Tuning a minibinder against a zebra mussel SPRY domain protein

The target was a B30.2/SPRY domain-containing protein from Dreissena polymorpha, possibly a single domain of it: MGTSASVIEDFSERPAWTKVVQFNANFYNDKILDTTRGFRQINNNSVELTLSTKGTVECVRWSRGFNTGKHVIEFIFPVRLRGRHARVGLGPDSVIQGASNDRKWQGTKGTYTIDLTTGKAYQDQTVVGRLPGTSVMPDWFFMFVDMDNGTVQFGSDHLYFGTAFTNVNVTNESLYPIATASVTGAIIGIIYRGQGKEVNGPLRKKRSIIPEKLHDVVVKS

The starting design was a 67-residue minibinder: MSEEYRVKYRFKSPKQKRGAKHIEKIMKDAKDFKKIKNKDGSVTLKAILEDEDDVFLVLFIIDAYSD

Predicted starting complex, target first:
Amino acid sequence: MGTSASVIEDFSERPAWTKVVQFNANFYNDKILDTTRGFRQINNNSVELTLSTKGTVECVRWSRGFNTGKHVIEFIFPVRLRGRHARVGLGPDSVIQGASNDRKWQGTKGTYTIDLTTGKAYQDQTVVGRLPGTSVMPDWFFMFVDMDNGTVQFGSDHLYFGTAFTNVNVTNESLYPIATASVTGAIIGIIYRGQGKEVNGPLRKKRSIIPEKLHDVVVKS
Amino acid sequence: MSEEYRVKYRFKSPKQKRGAKHIEKIMKDAKDFKKIKNKDGSVTLKAILEDEDDVFLVLFIIDAYSD
């Protein structure tokens, strides 16, 4: 469907379901992120790009794929370490294949990703849109995945960046949160924040800025 | 205007030192940035951050590269 300047969707407010998200208290972060060979696992939910081969893309894939439901994924992907042409989004499990110590990026087929510098939305290799709210994504942000309606949207605690995709194919295979990088030193965290349909009341809590175990590292003046 | 957060991070292990290299890239232009090599072989990074988001990012990296 073609879009002209006279046809602009109103994305001033994020979808209602993203405001009432059940943060699963029994959620385990013991799942290991799957990565191509250039990434080193730092802990259960984060990786560092330590080896980058010229002309290649390195990828991290979260352990859970989705085929139904509404999900909130948090990406922590520091801008100052990110480099150029970094992307995040969804992809099939086949985006990474190979031996356990030599897994490789298989390309963009079946993927739905945004470029974190330009806000361009890519289906496979083709630009199909652009986030209306921002072009440079901040150090961390949420991806709102609706596999029931085939949409992917982005935002933060305070800002809504808009809809990246409205025609995600939800009928073929499970789609996994993915991120890509090409510059060594990039650090990527992927954290599952909850499901929109499982709210049993208002359980919305903002993440603590200073984790309790690290309170001695930072003193607020 | 904005709040100030004093960061003091002492580390010694090789894993922590790798994380600290990334933290330095984030903090290098921060107010009062200092890198101190202690007598026991540990290193201390200090800085004053004025943005809660930078504080969170530093703490995320510290936690990720903890032993």

Binding was never measured; every structure and outcome here came from computational prediction.

The site had two parts. The binder's two helices lay against a target face that included I42, E48, I76, P78, L81, W140 and I187, while its first strand paired with the target's tail, V217 to S221. Each step mutated the parent sequence, the best design so far, and was compared with it.

Step 1 changed V to Y at position 55, in the second helix, and seemed to hurt predicted binding. The valine had rested against target V218, whereas the tyrosine only grazed V217 and V218. The binder shifted, and its R6 and K8 lost their backbone hydrogen bonds to the tail, suggesting that the ring was too bulky.

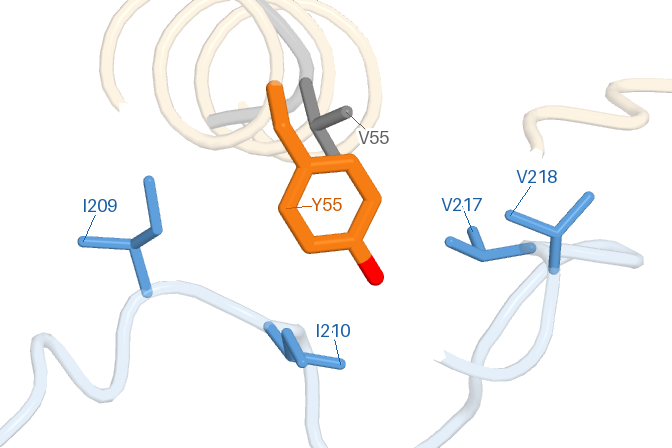
V to Y at position 55, with the old side chain gray, the new one orange, and target I209, I210, V217 and V218 blue. Each close-up shows one of several predicted models, with close polar atoms joined by dashes; the text goes by what most predictions agree on, which may be fewer bonds.

Step 2 tried E to D at position 4, Y to R at 5, F to W at 56 and L to E at 57; binding dropped sharply, per the model. No reliable complex emerged. Binder Y5 had lain against target V218 and K220, and L57 against P78 and D139. A glutamate near D139 might be repelled, but no mutation could be singled out.

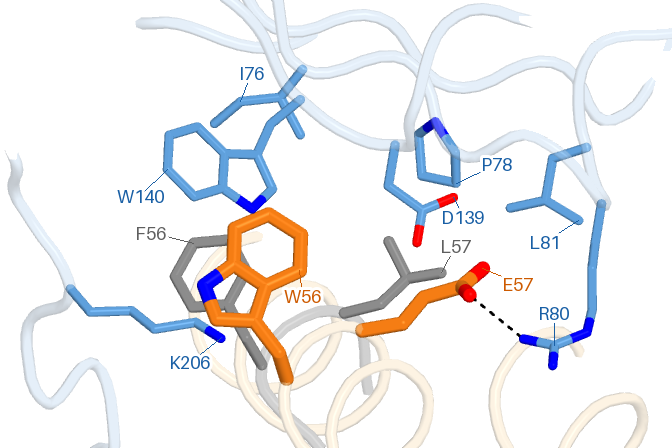
F to W at position 56 and L to E at 57, near target I76, P78, D139 and W140.

In step 3, E to D at position 4, Y to F at 5, K to D at 8 and Y to H at 65 appeared detrimental to predicted binding. Three of these altered the segment paired with the tail, and the fourth replaced a tyrosine that hydrogen-bonded to target E48. The variant's placement was too uncertain to show which mattered.

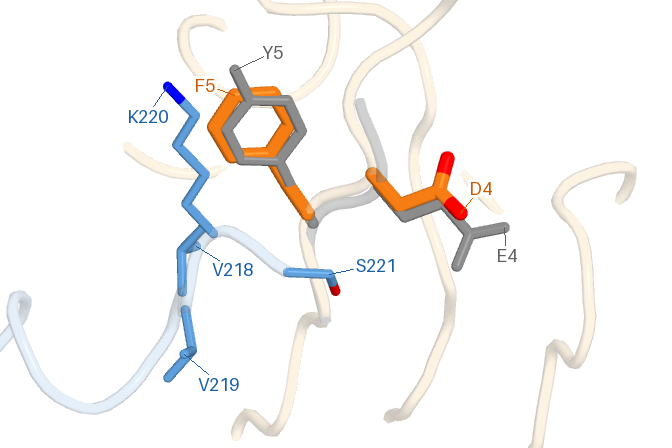
Y to F at position 5 and E to D at 4, beside target V218 to S221.

For step 4, E to K at position 3, the predicted binding verdict was a worsening. This loop glutamate had formed a salt bridge with target K220. The model could not place the variant with confidence, but repulsion between two lysines was a plausible cause.

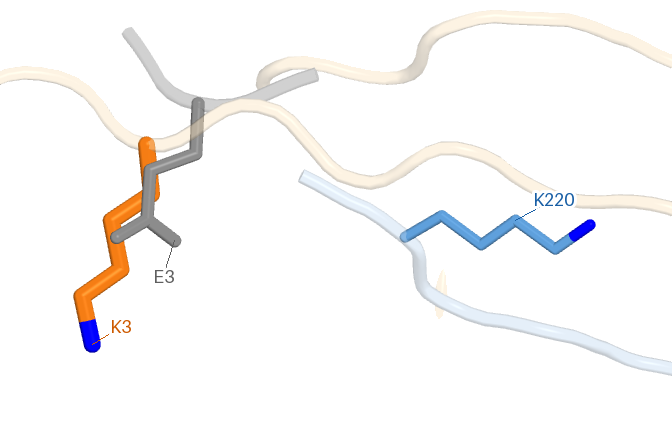
E to K at position 3, with target K220.

In step 5, L to N at position 57, F to E at 60, I to M at 61 and Y to W at 65 left the modelled binder far worse at binding, with no dependable pose. In the second helix, F60 had covered target I76, and I61 had met I187. Putting polar groups at 57 and 60 may have spoiled this hydrophobic face.

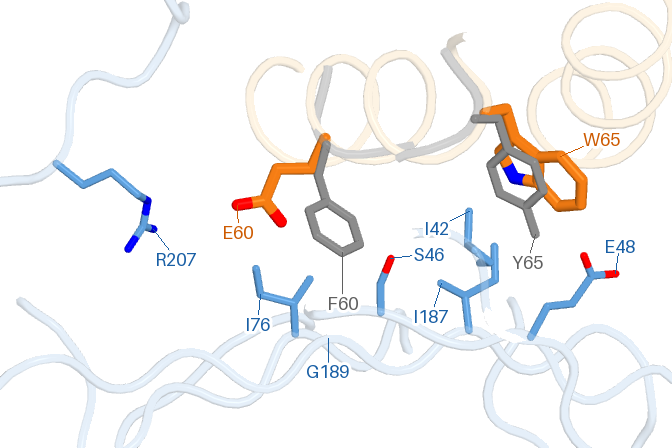
F to E at position 60 and Y to W at 65, overlaid on the earlier pose, near target I42, E48, I76 and I187.

Step 6 changed Y to Q at position 5, K to Y at 15, H to N at 22 and Y to F at 65, which seemed to hurt predicted binding badly. Binder H22 and Y65 had both hydrogen-bonded to target E48, and K15 to the backbone of I42. Phenylalanine lacks the hydroxyl for such a bond, though without a credible pose the cause stayed open.

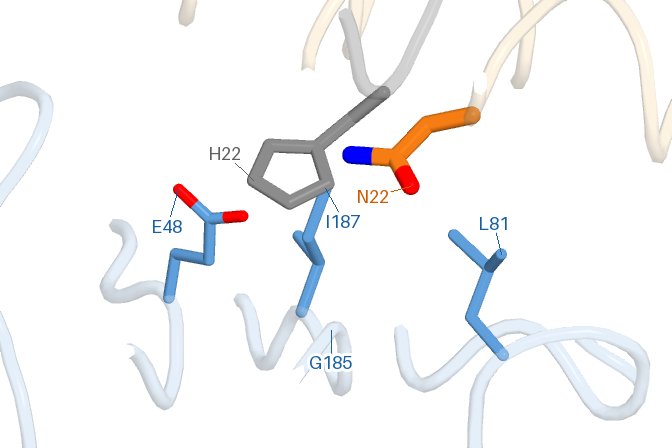
H to N at position 22, with target E48, L81, G185 and I187.

Step 7 tried F to Y at position 56; binding rose greatly, per the model. The phenylalanine had nestled against target I76, W140 and R207. The tyrosine still met I76 and W140 and added hydrogen bonds to E74 and R193. Its hydroxyl apparently satisfied charged groups at the edge of a hydrophobic patch. This variant became the parent sequence.

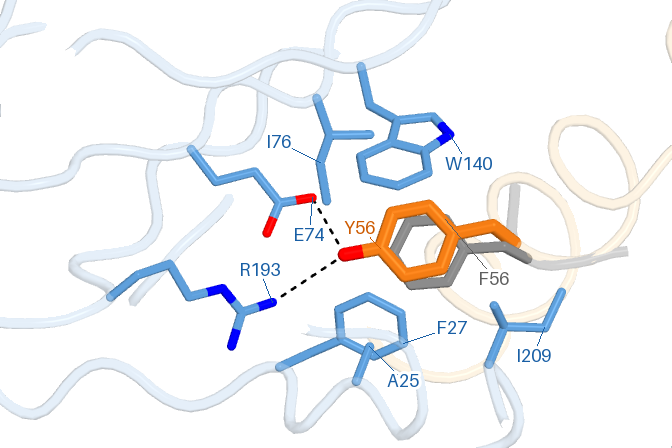
F to Y at position 56, among target E74, I76, W140 and R193.

In step 8, E to D at position 52, V to A at 55, L to F at 57 and D to E at 63 appeared highly detrimental to predicted binding. Binder V55 had touched target I209 and V218, and D63 had formed a salt bridge with K213. Even modest size changes along this helix may add up, but the geometry was too uncertain to tell.

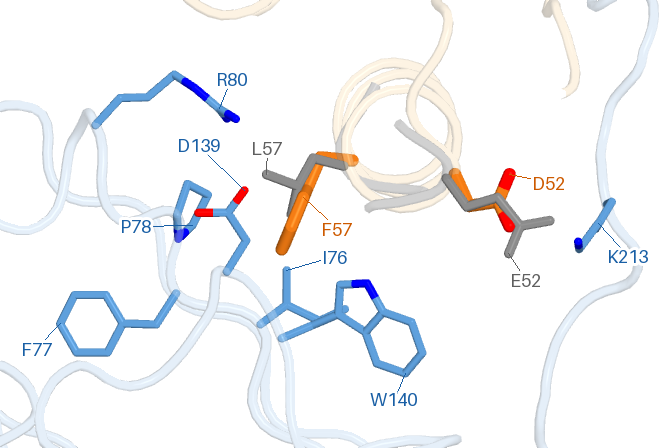
L to F at position 57 and E to D at 52, near target P78, D139, W140 and K213.

For step 9, E to K at position 4, I to K at 36, F to Y at 60 and A to K at 64, the predicted verdict was much worse, with no trustworthy complex. Binder F60 had sat against target F27, S46, I76 and G189, and A64 just reached I42, N43 and S46. Larger groups there may have lacked room. Binder I36 had made no lasting contact.

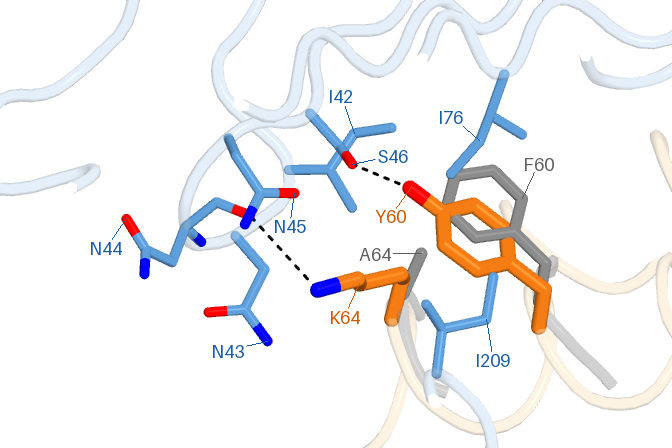
F to Y at position 60 and A to K at 64, near target I42, N43, S46 and I76.

In step 10, Y to H at position 9, P to E at 14, M to F at 27 and D to E at 29 left the modelled binder far better at binding. In the first strand, H9 settled against target V217, which the tyrosine had only brushed. The other three positions had no stable target contact before or after, although neighboring binder I26 gained packing against P78 and L81. They may have acted through the binder's fold, but credit could not be divided. All four were carried into the parent sequence.

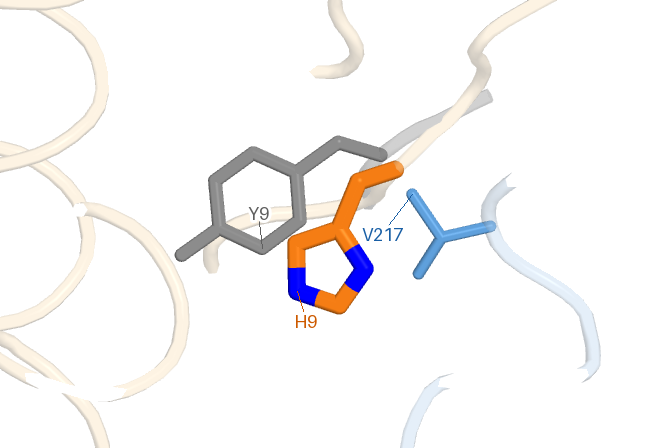
Y to H at position 9, with target V217.

Step 11 changed Y to Q at position 56 and seemed to hurt predicted binding. Glutamine touched target W140 and K206 but lost the hydrogen bonds to E74 and R193. Polarity alone was apparently insufficient without the ring's reach and rigidity.

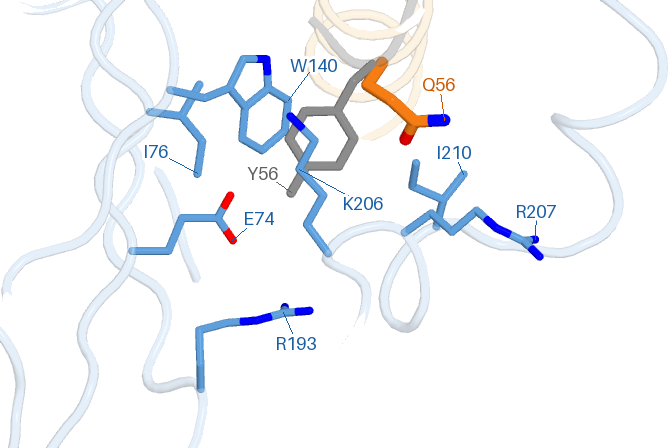
Y to Q at position 56, near target E74, W140, R193 and K206.

Step 12 tried K to M at position 8, I to H at 26, L to Y at 57 and Y to R at 65; binding fell steeply, per the model. Binder I26 had fitted against target P78, R80 and L81, and Y65 against I42 and I187. More polar replacements may have suited these surfaces poorly, though no convincing pose was available to check.

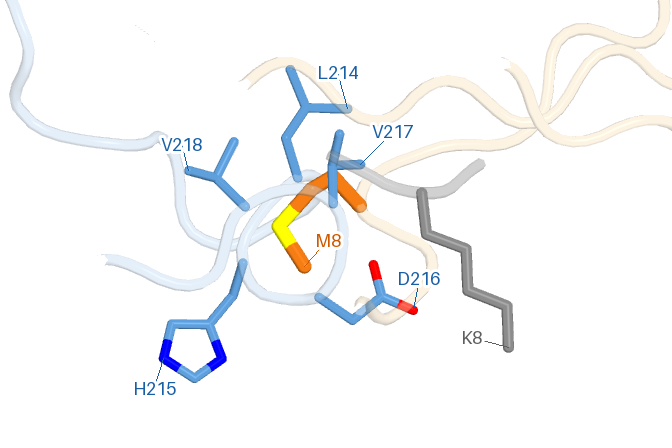
K to M at position 8, overlaid on the earlier pose, beside target L214 to V218.

In step 13, E to D at position 3 appeared inconsequential for predicted binding, and the parent sequence stood. Aspartate kept the salt bridge with target K220. Together with step 4, this suggested that charge mattered more than length here.

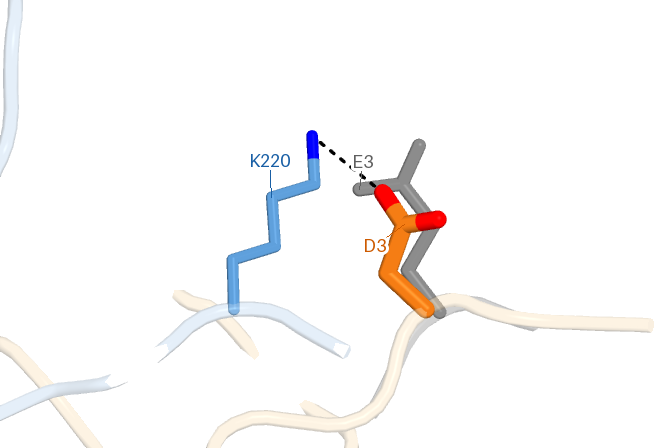
E to D at position 3, with target K220.

For step 14, L to R at position 57, the predicted verdict was far worse. The leucine had lain against target P78 and D139. Arginine formed salt bridges with E74 and D157, but came close to positively charged R193. The binder shifted, and its R18 and H22 lost their bonds to E48. The new ion pairs apparently did not repay that disruption.

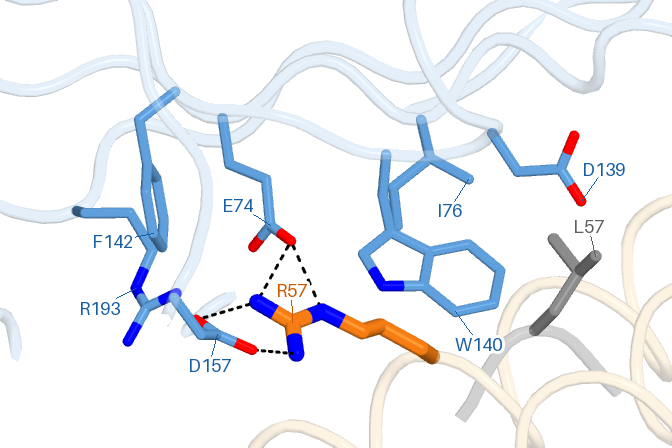
L to R at position 57, among target E74, W140, D157 and R193.

In step 15, E to N at position 4, K to R at 25, Y to N at 56 and I to R at 62 left the modelled binder much worse at binding. Positions 4 and 25 kept their contacts, and R62 gained a salt bridge with target D216. However, N56 touched only W140, and binder K8 and H9 lost hold of V217. Losing the tyrosine probably contributed, given step 11.

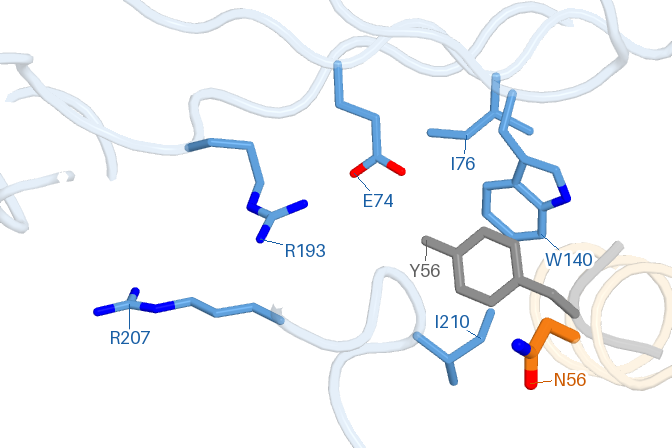
Y to N at position 56, near target E74, W140 and R193.

Step 16 revisited V to Y at position 55 in the current parent sequence, and the change seemed to hurt predicted binding. This time the ring did lie against target V218, but binder Y5 lost that contact, and K8 and H9 lost theirs with V217. As in step 1, bulk here appeared to loosen the strand pairing.

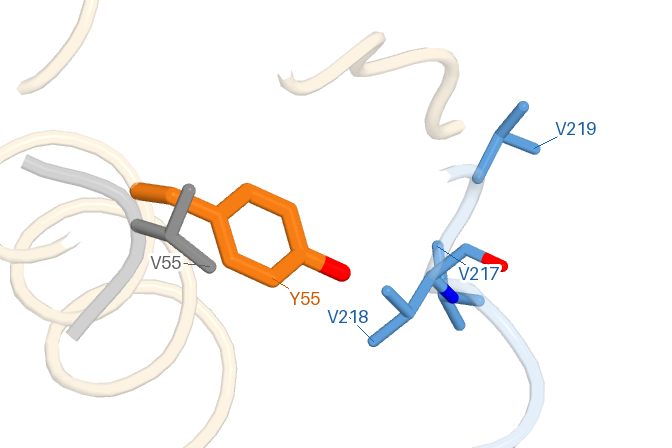
V to Y at position 55, beside target V217, V218 and V219.

Step 17 tried Y to W at position 5, R to Y at 6, D to G at 54 and Y to F at 56; binding dropped heavily, per the model, and the pose was unresolved. Glycine removed a negative charge near target D139 but tends to destabilize helices. Position 56 also lost the hydroxyl gained in step 7, a likely part of the cost.

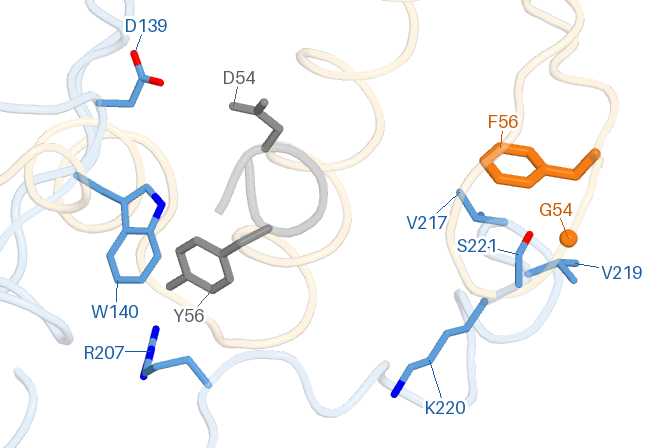
Y to F at position 56 and D to G at 54, overlaid on the earlier pose, near target D139, W140 and R207.

In step 18, E to Y at position 52 appeared to make little difference to predicted binding and was not kept. Both side chains merely skimmed target K206, suggesting a peripheral position in the second helix.

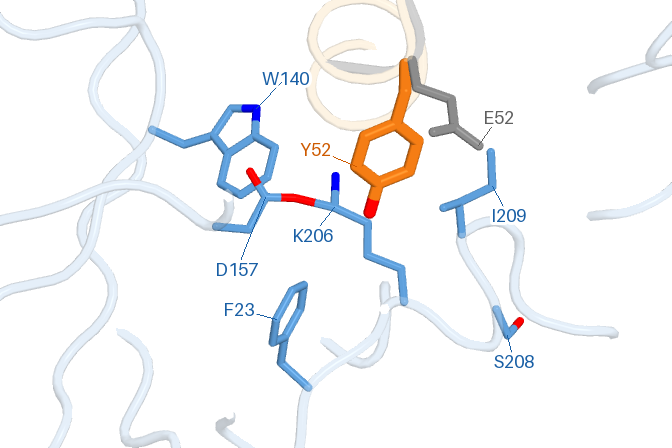
E to Y at position 52, near target W140, K206 and I209.

The best design was that of step 10, which combined Y56 with H9, E14, F27 and E29. It had a confidently modelled interface and was predicted to bind far better than the start: MSEEYRVKHRFKSEKQKRGAKHIEKIFKEAKDFKKIKNKDGSVTLKAILEDEDDVYLVLFIIDAYSD

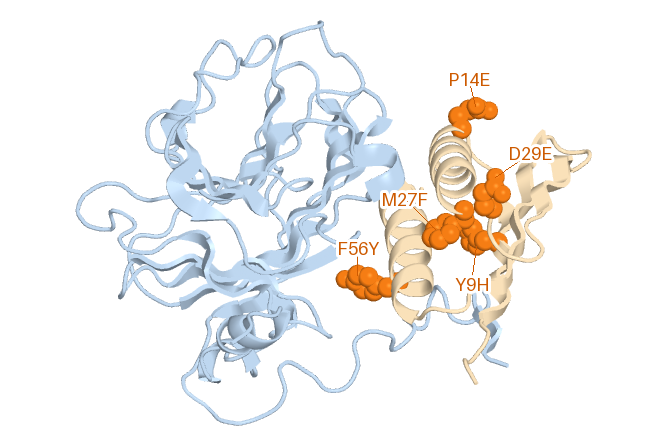
The final complex, with the target pale blue, the binder pale orange, and side chains that differ from the start as orange spheres.

Against this target, the predictions favored tyrosine at binder position 56, with its ring against target W140 and its hydroxyl reaching E74 and R193. They also favored an intact strand pairing with target V217 to S221, supported by an acidic residue at binder position 3 and a compact valine at 55. The best design placed hydrophobic I26, L57, L59 and F60 against the target's nonpolar patches, and gathered R18, H22 and Y65 around target E48, although most of these were never tested singly. The predictions argued against lysine at position 3, a bulky ring at 55, polar side chains without a ring at 56, and arginine at 57, even when it offered new salt bridges.